# Designing a nanobody against a DUF6318 family protein

The target is a DUF6318 family protein from Actinotalea sp. K2: MRAGGFVVIRGACRATGAAVAVAVLLAGCAQEPRPQPTFATLDPLPTPSPTPTVEPVTKPERPAEMDRTDEVGAAAAAEYFMSLYPYVLQTGDLTEWDAMTAATCGFCTSTRDRAARIQQSGGSYTGGAFELSEPIVHPLDDLVGGYPVDLVVRQFPSSETDGSGNLVATSEDSTSLAQVDMLHYDGTGWHVLAVALADSSED

The starting nanobody, numbered sequentially along its chain: EVQLVESGGGLVQPGGSLRLSCVGSGRTSSILYRGWYRQAPGQEPEFLARIGYFGYTDYADSVKGRFTISRDLAKSTVYLQMDYLKPEDTAVYYCNARIVRGLIDAWGQGTQVTVSS

The two are predicted to dock like this:
């Protein structure tokens, strides 16, 4: 991880943008009294609509770095855990999620409950992939008992439907900050104690 | 765009103190961290300190114990308190912000600090 790379700041070109949009209004009058045939014909069989393409869902793999118990392991575990978020919503496979989460983590519980409700209702969750970047691991925090890990989380658009196919939620492409508190226990591995989310910026 | 303006530089005796300020303005976006760098003539820029969104601070070893970063969120201002200044601290000091949207850096214009008797 590299923070604060070398940068020479000189004379940035400013772009002052003022866009004037010209709207062209087209008005037309159509006066066409047409005799309407009222023949009732049986509806033809529906023409197949193009089926939306669905990307295959891939379970995130555990990175080898998670075997470490230090800051490197904490960062790897935090990224792995956050990569599970879209996966559990898409599939309902909570095996890794439940294995890694502590009861203290409200974000973890809320996500788990959402994934379960989607499956129980027969609904679906599509999209919502994460792009994770800029991990910053802070020193082991004696009060929390673990490593705080900051991450930049970009989420691509997502949608959720209920069991009848009705759209119940969507999200836009957004970027936010998360802090994931990671604790390693001998014999059981990394655990997530809490996740804090910053507000998304207005978009 | 985020705009940053530094102030508080000047001439100070060795062993003295200065407090730099960096006021931010512009379009709002979450800021991953705000920080301070310096550049002496003929040298590469040097990281000094940063404060992250969640409040954690990091310092370069060269200034740890002498420099303190802090912020006032209501004023959109980040401070660098510099104590026990040495002639080696003479440089132009820049503040920066790493903006979450687009992962881009914003920089101030710099403020001169001179430590000399």
């Amino acid at each position: 991880m590299r923070a604060g790379g070398f940068v020479v700041i000189r004379g940035a070109c400013r772009a002052t943008g003022a866009a004037v949009a010209v709207a062209v209004l087209l008005a037309g009058c159509a006066q066409e009294p047409r005799p309407q045939p009222t023949f009732a014909t049986l509806d033809p069989l529906p023409t197949p609509s193009p089926t939306p393409t669905v990307e295959p869902v891939t379970k995130p793999e555990r990175p080898a770095e998670m075997d470490r118990t230090d800051e490197v392991g904490a960062a790897a575990a935090a990224e792995y855990f956050m990569s599970l978020y879209p996966y559990v919503l898409q599939t309902g496979d909570l095996t890794e999620w439940d294995a890694m989460t502590a009861a203290t983590c409200g974000f973890c519980t809320s996500t788990r409950d959402r994934a379960a409700r989607i499956q129980q209702s027969g609904g679906s969750y599509t999209g919502g992939a994460f792009e994770l970047s800029e991990p910053i691991v802070h020193p082991l925090d004696d009060l929390v008992g673990g490593y705080p890990v900051d991450l930049v989380v970009r989420q691509f658009p997502s949608s959720e439907t209920d069991g009848s196919g009705n759209l119940v939620a969507t999200s836009e492409d957004s970027t936010s900050l998360a802090q994931v508190d990671m604790l390693h226990y001998d014999g059981t591995g990394w655990h997530v104690l809490a996740v804090a989310l910053a507000d998304s910026s207005e978009d | 765009e985020v705009q940053l303006v530094e102030s508080g530089g000047g001439l100070v005796q060795p062993g003295g103190s200065l407090r730099l300020s960096c006021v931010g303005s512009g379009r709002t976006s979450s800021i991953l961290y705000r920080g301070w760098y310096r550049q002496a003539p003929g040298q590469e820029p040097e990281f000094l300190a940063r404060i992250g969104y969640f409040g954690y601070t990091d310092y370069a070893d060269s200034v740890k114990g002498r420099f303190t970063i802090s912020r006032d969120l209501a004023k959109s201002t980040v401070y660098l308190q510099m104590d026990y200044l040495k002639p080696e601290d003479t440089a132009v000091y820049y503040c920066n912000a790493r903006i979450v949207r687009g992962l881009i850096d914003a920089w101030g214009q710099g403020t001169q600090v001179t430590v000399s008797s």

All structures and outcomes here are computed rather than measured, and real binding may differ.

## The CDR1 and CDR2 loops

Round 1. Is the Y53L/F54L variant predicted to be a stronger or weaker binder than the starting design?

Prediction: Weaker. In CDR2, Y53 rests against target L177 and A198, and F54 covers target L177, A178, Q179 and A196. With leucine at both positions, the binder cannot be placed reliably. Leucine is hydrophobic but lacks a ring's broad face, which probably suits this largely nonpolar strand surface. The starting design remains the running best.

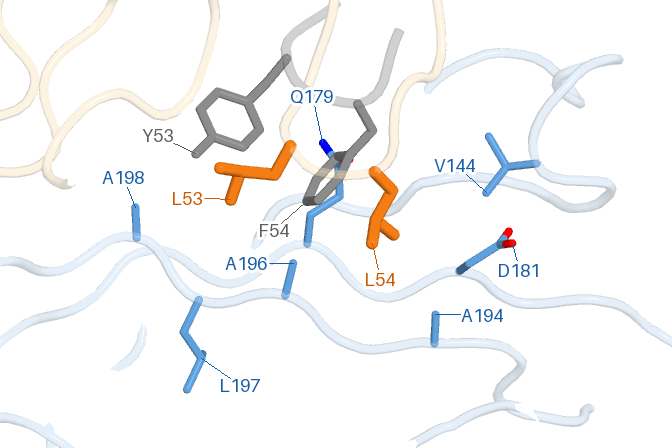
Y53L/F54L near target Q179, A196, L197 and A198, with old side chains gray, new ones orange and target residues blue. Dashes in these pictures mark polar contacts in a single prediction; a bond that most other predictions lack is treated as absent in the text.

Round 2. Suppose you are deciding whether to order I31R/D58G. Should you expect it to bind better or worse than the running best?

Prediction: Worse. I31 in CDR1 only grazes target L177, and D58 in CDR2 only grazes target I136, yet the variant has no dependable binding position. Such light contacts do not explain the loss. A bulky charge or a more flexible backbone might disturb the loops.

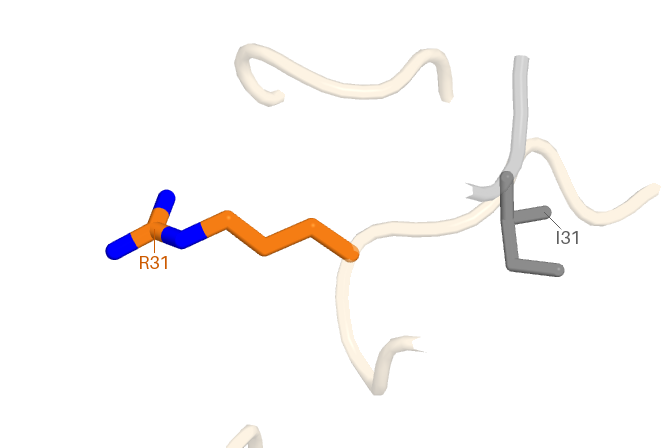
I31R, with the variant laid onto the earlier design's pose.

## Binder positions 30 and 101

Round 3. Is S30D/R101Q expected to lose affinity for the target?

Prediction: No, affinity is about the same. The binder shifts, and position 30 in CDR1 trades faint contact with target L177 and D199 for faint contact with target S200 and S201. In CDR3, R101 has no lasting partner, while Q101 just brushes target T175. Little is made or broken, and the running best stays.

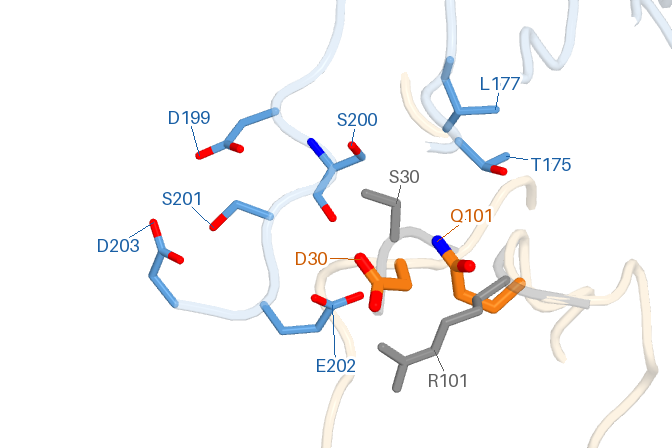
S30D/R101Q near target T175, L177, D199, S200 and S201.

Round 4. Does R101G do anything to predicted binding?

Prediction: Yes, it weakens it. R101 has no consistent target contact to lose, yet the glycine variant finds no settled placement. Glutamine was accepted here alongside S30D, so the likelier cause is that glycine loosens CDR3, rather than that the charge is missed.

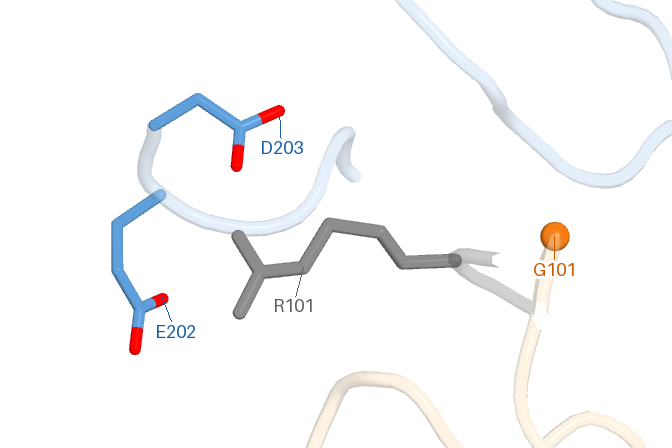
R101G near target E202 and D203, with the variant laid onto the earlier pose.

Round 5. Is S30H predicted to be tolerated without loss of affinity?

Prediction: Yes, and affinity even improves. Serine hardly reaches target L177 and D199. With the binder repositioned, histidine lies against target S176, L177 and A198 and hydrogen bonds to the backbone of target D199. Its larger, polar ring seems suited to a spot where nonpolar surface meets an exposed loop. This variant becomes the running best.

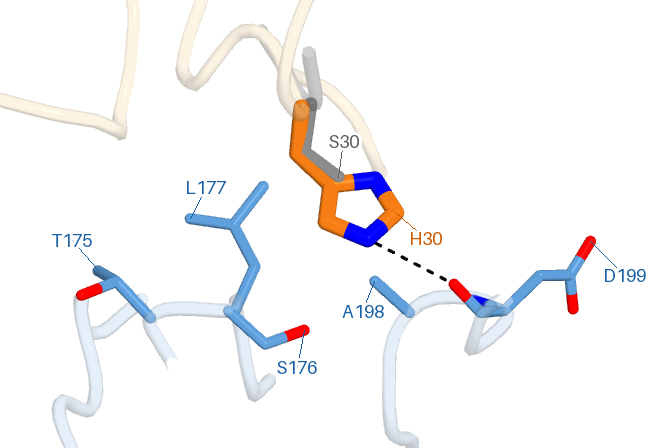
S30H near target S176, L177, A198 and D199, with the old binder laid onto the new pose.

## Around target E134, I136 and H138

Round 6. Is Y56L/L103S expected to be a stronger or weaker binder than the running best?

Prediction: Much weaker. Y56 in CDR2 contacts target H138, D141, P148 and Q179, with a hydrogen bond to D141. L103 in CDR3 leans on target E134 and V152. The variant cannot be positioned with confidence. Leucine offers no hydrogen bond at 56 and serine may be too short at 103, but their effects cannot be separated.

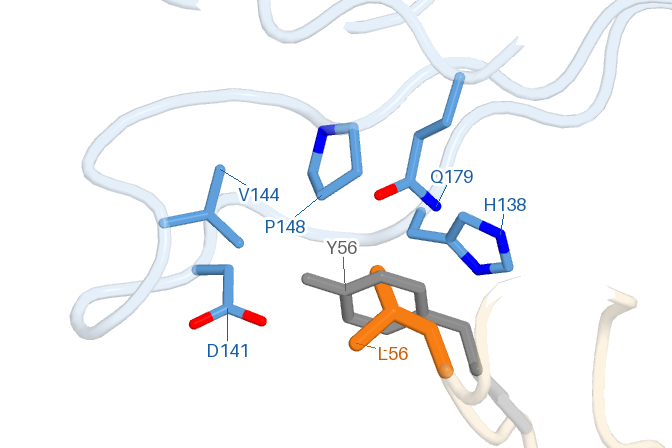
Y56L near target H138, D141, P148 and Q179.

Round 7. If you ordered Y56S/L103H, would you expect better or worse binding than with the running best?

Prediction: Better. S56 gives up the tyrosine's contacts with target D141 and P148, but stays against target H138 and hydrogen bonds to target Q179. H103 loses the leucine's contact with target V152 and adds a hydrogen bond to target E134. As the binder shifts, its D58 gains a hydrogen bond to target H138 and its F54 reaches target A198, which its H30 leaves.

These are the same positions as in round 6, so the choice of replacement matters, probably because both face polar partners. Neither substitution can take the credit alone, and both enter the running best.

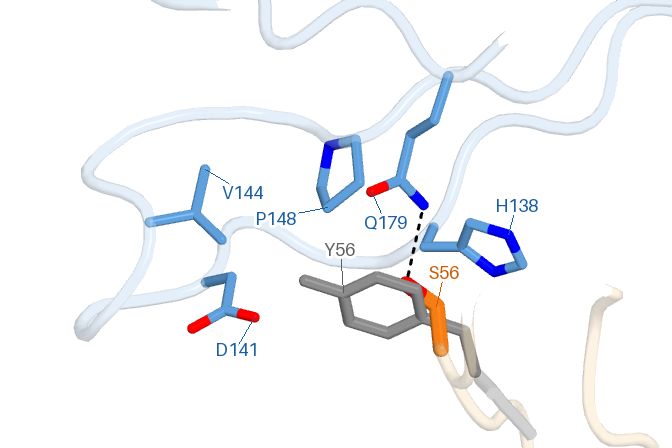
Y56S near target H138, D141, P148 and Q179.

Round 8. Is R50G/T57Y predicted to lose affinity?

Prediction: Yes, a great deal. In CDR2, R50 lies against target I136, while T57 only skims target H138 and P139. No reliable arrangement emerges for the variant. Glycine removes the long side chain that covers the isoleucine, and tyrosine adds bulk at the edge of the interface; either could be responsible.

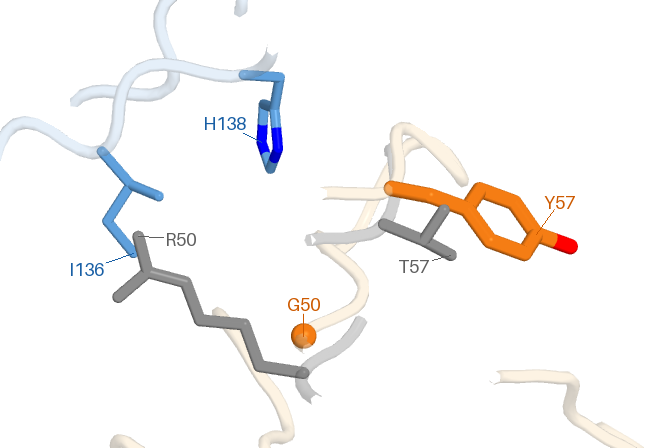
R50G/T57Y near target I136 and H138.

Round 9. Does L32K/H103R change the expected binding at all?

Prediction: Yes, it weakens it sharply. L32 in CDR1 nestles among target E134, I136, V152 and L177, and H103 hydrogen bonds to target E134. The variant's placement is uncertain. Positive charges near a glutamate may look attractive, but lysine would sit among mostly hydrophobic neighbors, a plausible penalty. Arginine's share of the loss is unknown.

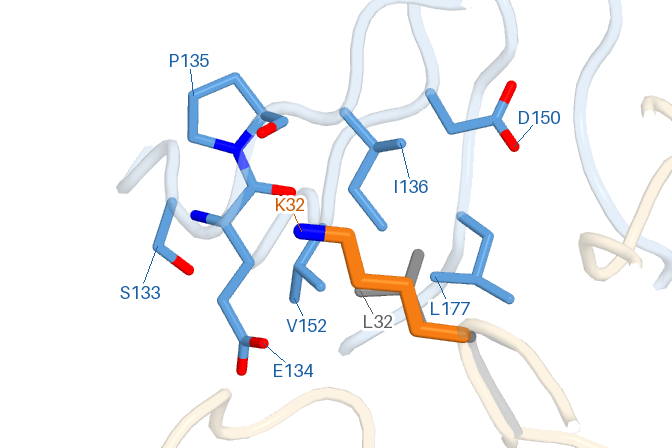
L32K near target E134, I136, V152 and L177, with the variant laid onto the earlier pose.

## The target's acidic loop and neighboring strands

Round 10. Is H30E expected to be tolerated without loss of affinity?

Prediction: No, affinity is lost. In the running best, H30 touches target S176 and L177 and hydrogen bonds to target D203. Glutamate keeps no stable contact, perhaps because the target loop carrying D199, E202 and D203 repels it. Aspartate was neutral in round 3, but it came with another substitution and replaced a serine with little to lose.

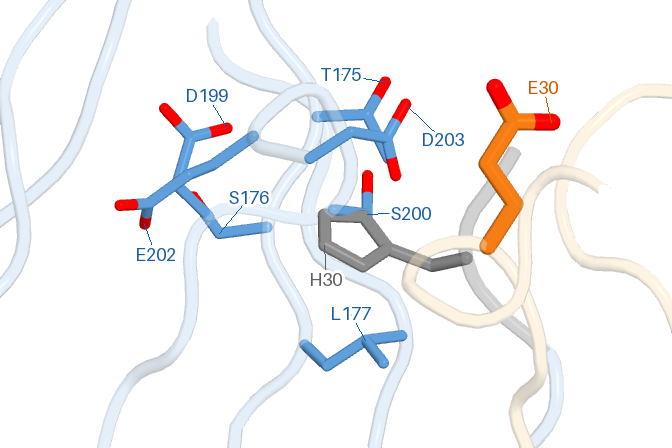
H30E near target S176, L177, D199, E202 and D203.

Round 11. Is R50Y predicted to bind more strongly or more weakly than the running best?

Prediction: Far more weakly. R50 rests on target I136, and with tyrosine there the binder has no convincing placement. The loss of this position's arginine is costly even without the second substitution of round 8. Its long, flexible chain may fit against the isoleucine in a way that neither a rigid ring nor glycine can.

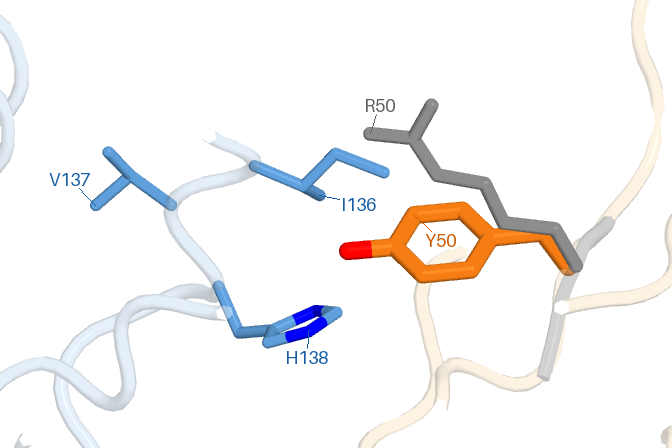
R50Y near target I136, V137 and H138, with the variant laid onto the earlier pose.

Round 12. You are considering an order for L32F/Y53F. Is it expected to bind better or worse than the running best?

Prediction: Much worse. F32 keeps target L177 and picks up A198, but abandons the leucine's contacts with target E134, I136 and V152. F53 keeps target L177 and loses A198. The binder moves, and its H30, V100 and H103 lose their packing with target L177, V152 and E134, respectively. The ring at 32 may be too large for the leucine's niche, although the missing hydroxyl at 53 could also contribute.

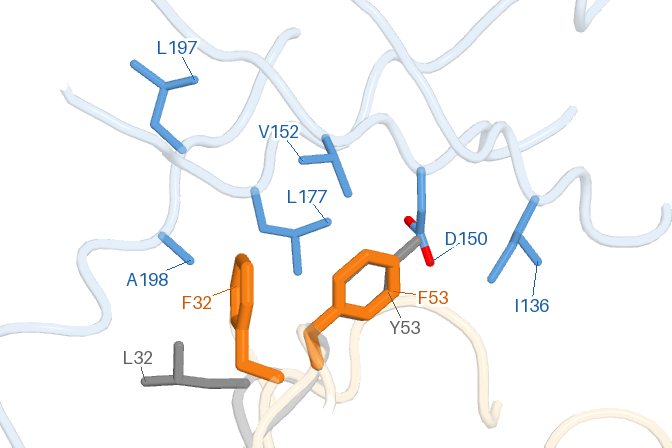
L32F/Y53F near target I136, V152, L177 and A198, with the old binder laid onto the new pose.

Round 13. Does H103Y lose affinity in the prediction?

Prediction: Yes. Tyrosine still lies against target E134, reaches target V152 and hydrogen bonds to target S133, but histidine's hydrogen bond to E134 is gone. The new contacts apparently do not compensate, which suggests that a polar link to this glutamate is worth more than extra coverage.

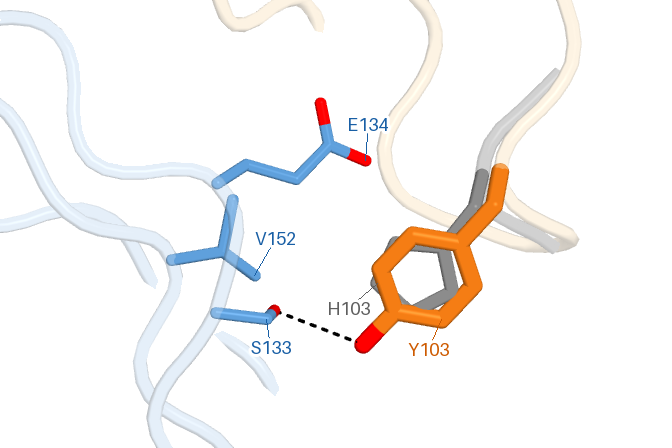
H103Y near target S133, E134 and V152, with the old binder laid onto the new pose.

## Around target E134, L177 and A198

Round 14. Is R98K predicted to do anything to binding?

Prediction: Yes, it weakens it greatly. R98 in CDR3 forms a salt bridge with target E134, whereas lysine hardly meets that residue. Since the charge is unchanged, arginine's longer reach and its flat group of hydrogen bond donors are probably what count.

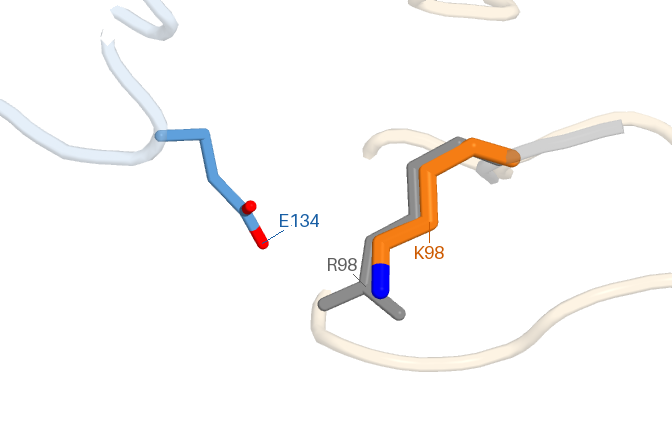
R98K near target E134.

Round 15. Is F54Y tolerated without a predicted loss of affinity?

Prediction: No, the loss is large. F54 now spans target L177, A178, Q179, A196, L197 and A198, and the tyrosine variant cannot be placed with any certainty. The only addition is a hydroxyl, which may lack room or a partner in so close a fit. With round 1, this suggests a site particular to phenylalanine.

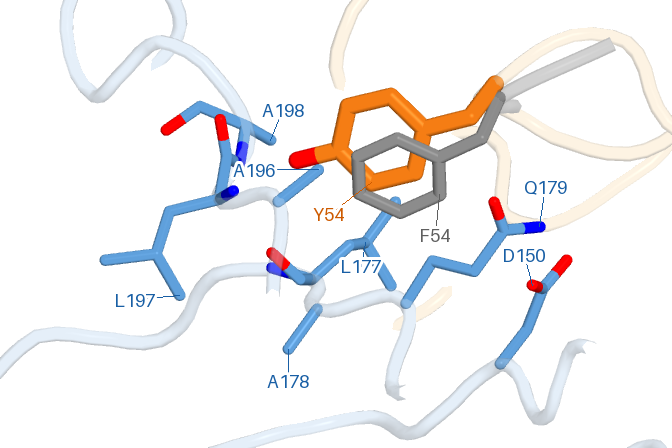
F54Y near target L177, A178, Q179, A196, L197 and A198, with the variant laid onto the earlier pose.

Round 16. Is Y53H expected to be a stronger or weaker binder than the running best?

Prediction: Weaker. Histidine touches target L177 and A198 just as tyrosine does, so the contacts alone give no explanation. A smaller, more polar ring may cover these nonpolar side chains less effectively.

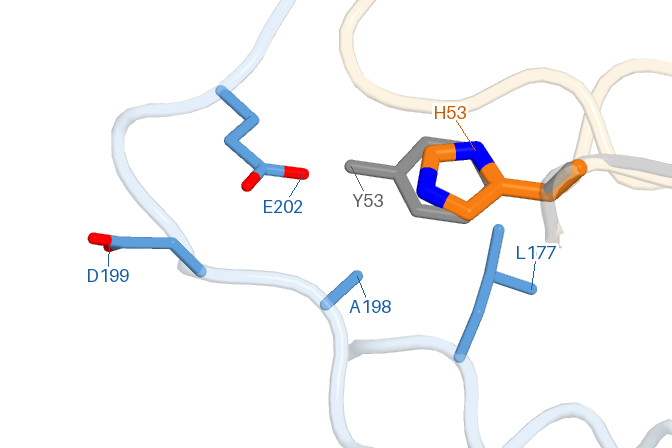
Y53H near target L177 and A198.

Round 17. Before ordering H30K/I31V, should you expect it to bind better or worse than the running best?

Prediction: Better. K30 gives up histidine's contact with target S176 and hydrogen bond to target D203. It keeps target L177, extends along A198 and E202, and hydrogen bonds to the backbone of D199. V31, like isoleucine, only brushes target L177. A long, positive side chain plausibly suits the acidic loop, though lysine is not tested alone. Both substitutions are kept.

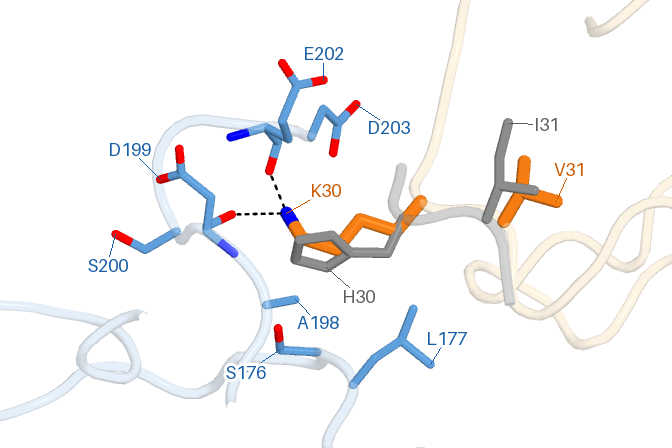
H30K/I31V near target L177, A198, D199, E202 and D203.

## What the target wants from a binder

The best design overall carries S30K/I31V/Y56S/L103H. It is predicted to bind far better than the starting design, with moderate confidence in the modelled interface.

Its sequence is: EVQLVESGGGLVQPGGSLRLSCVGSGRTSKVLYRGWYRQAPGQEPEFLARIGYFGSTDYADSVKGRFTISRDLAKSTVYLQMDYLKPEDTAVYYCNARIVRGHIDAWGQGTQVTVSS

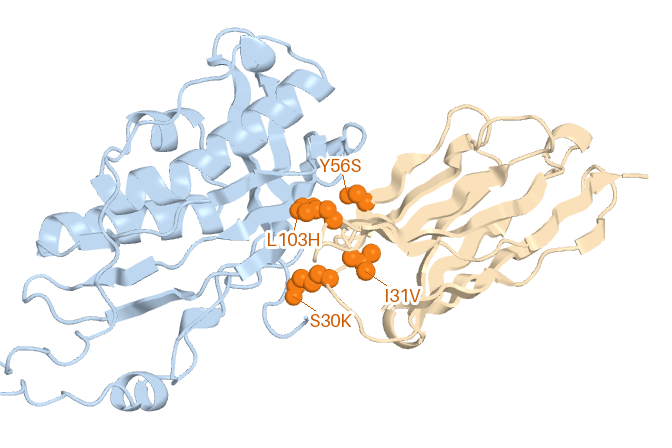
The final complex, with the target pale blue, the binder pale orange and side chains that differ from the start as orange spheres.

The predictions favor close nonpolar packing on the target's strands. Binder L32 fits among target I136, V152 and L177, while binder Y53 and F54 cover target L177 and A198, with F54 extending to A196. Binder Y33 and R50 rest on target I136, and binder V100 on target V152 and L177.

Around that core, they favor well-matched polar side chains. Target E134 takes a salt bridge from binder R98 and a hydrogen bond from binder H103. Target Q179 and H138 take hydrogen bonds from binder S56 and D58. The target's acidic loop favors histidine or lysine at binder position 30.

The predictions argue against glutamate at binder position 30, glycine at 101, and tyrosine at 50 or 103. Charge or extra bulk at 32 also looks unfavorable, though both are seen only in paired substitutions. Even the seemingly conservative R98K and F54Y are predicted to be very costly, so shape and reach appear to matter as much as chemical class.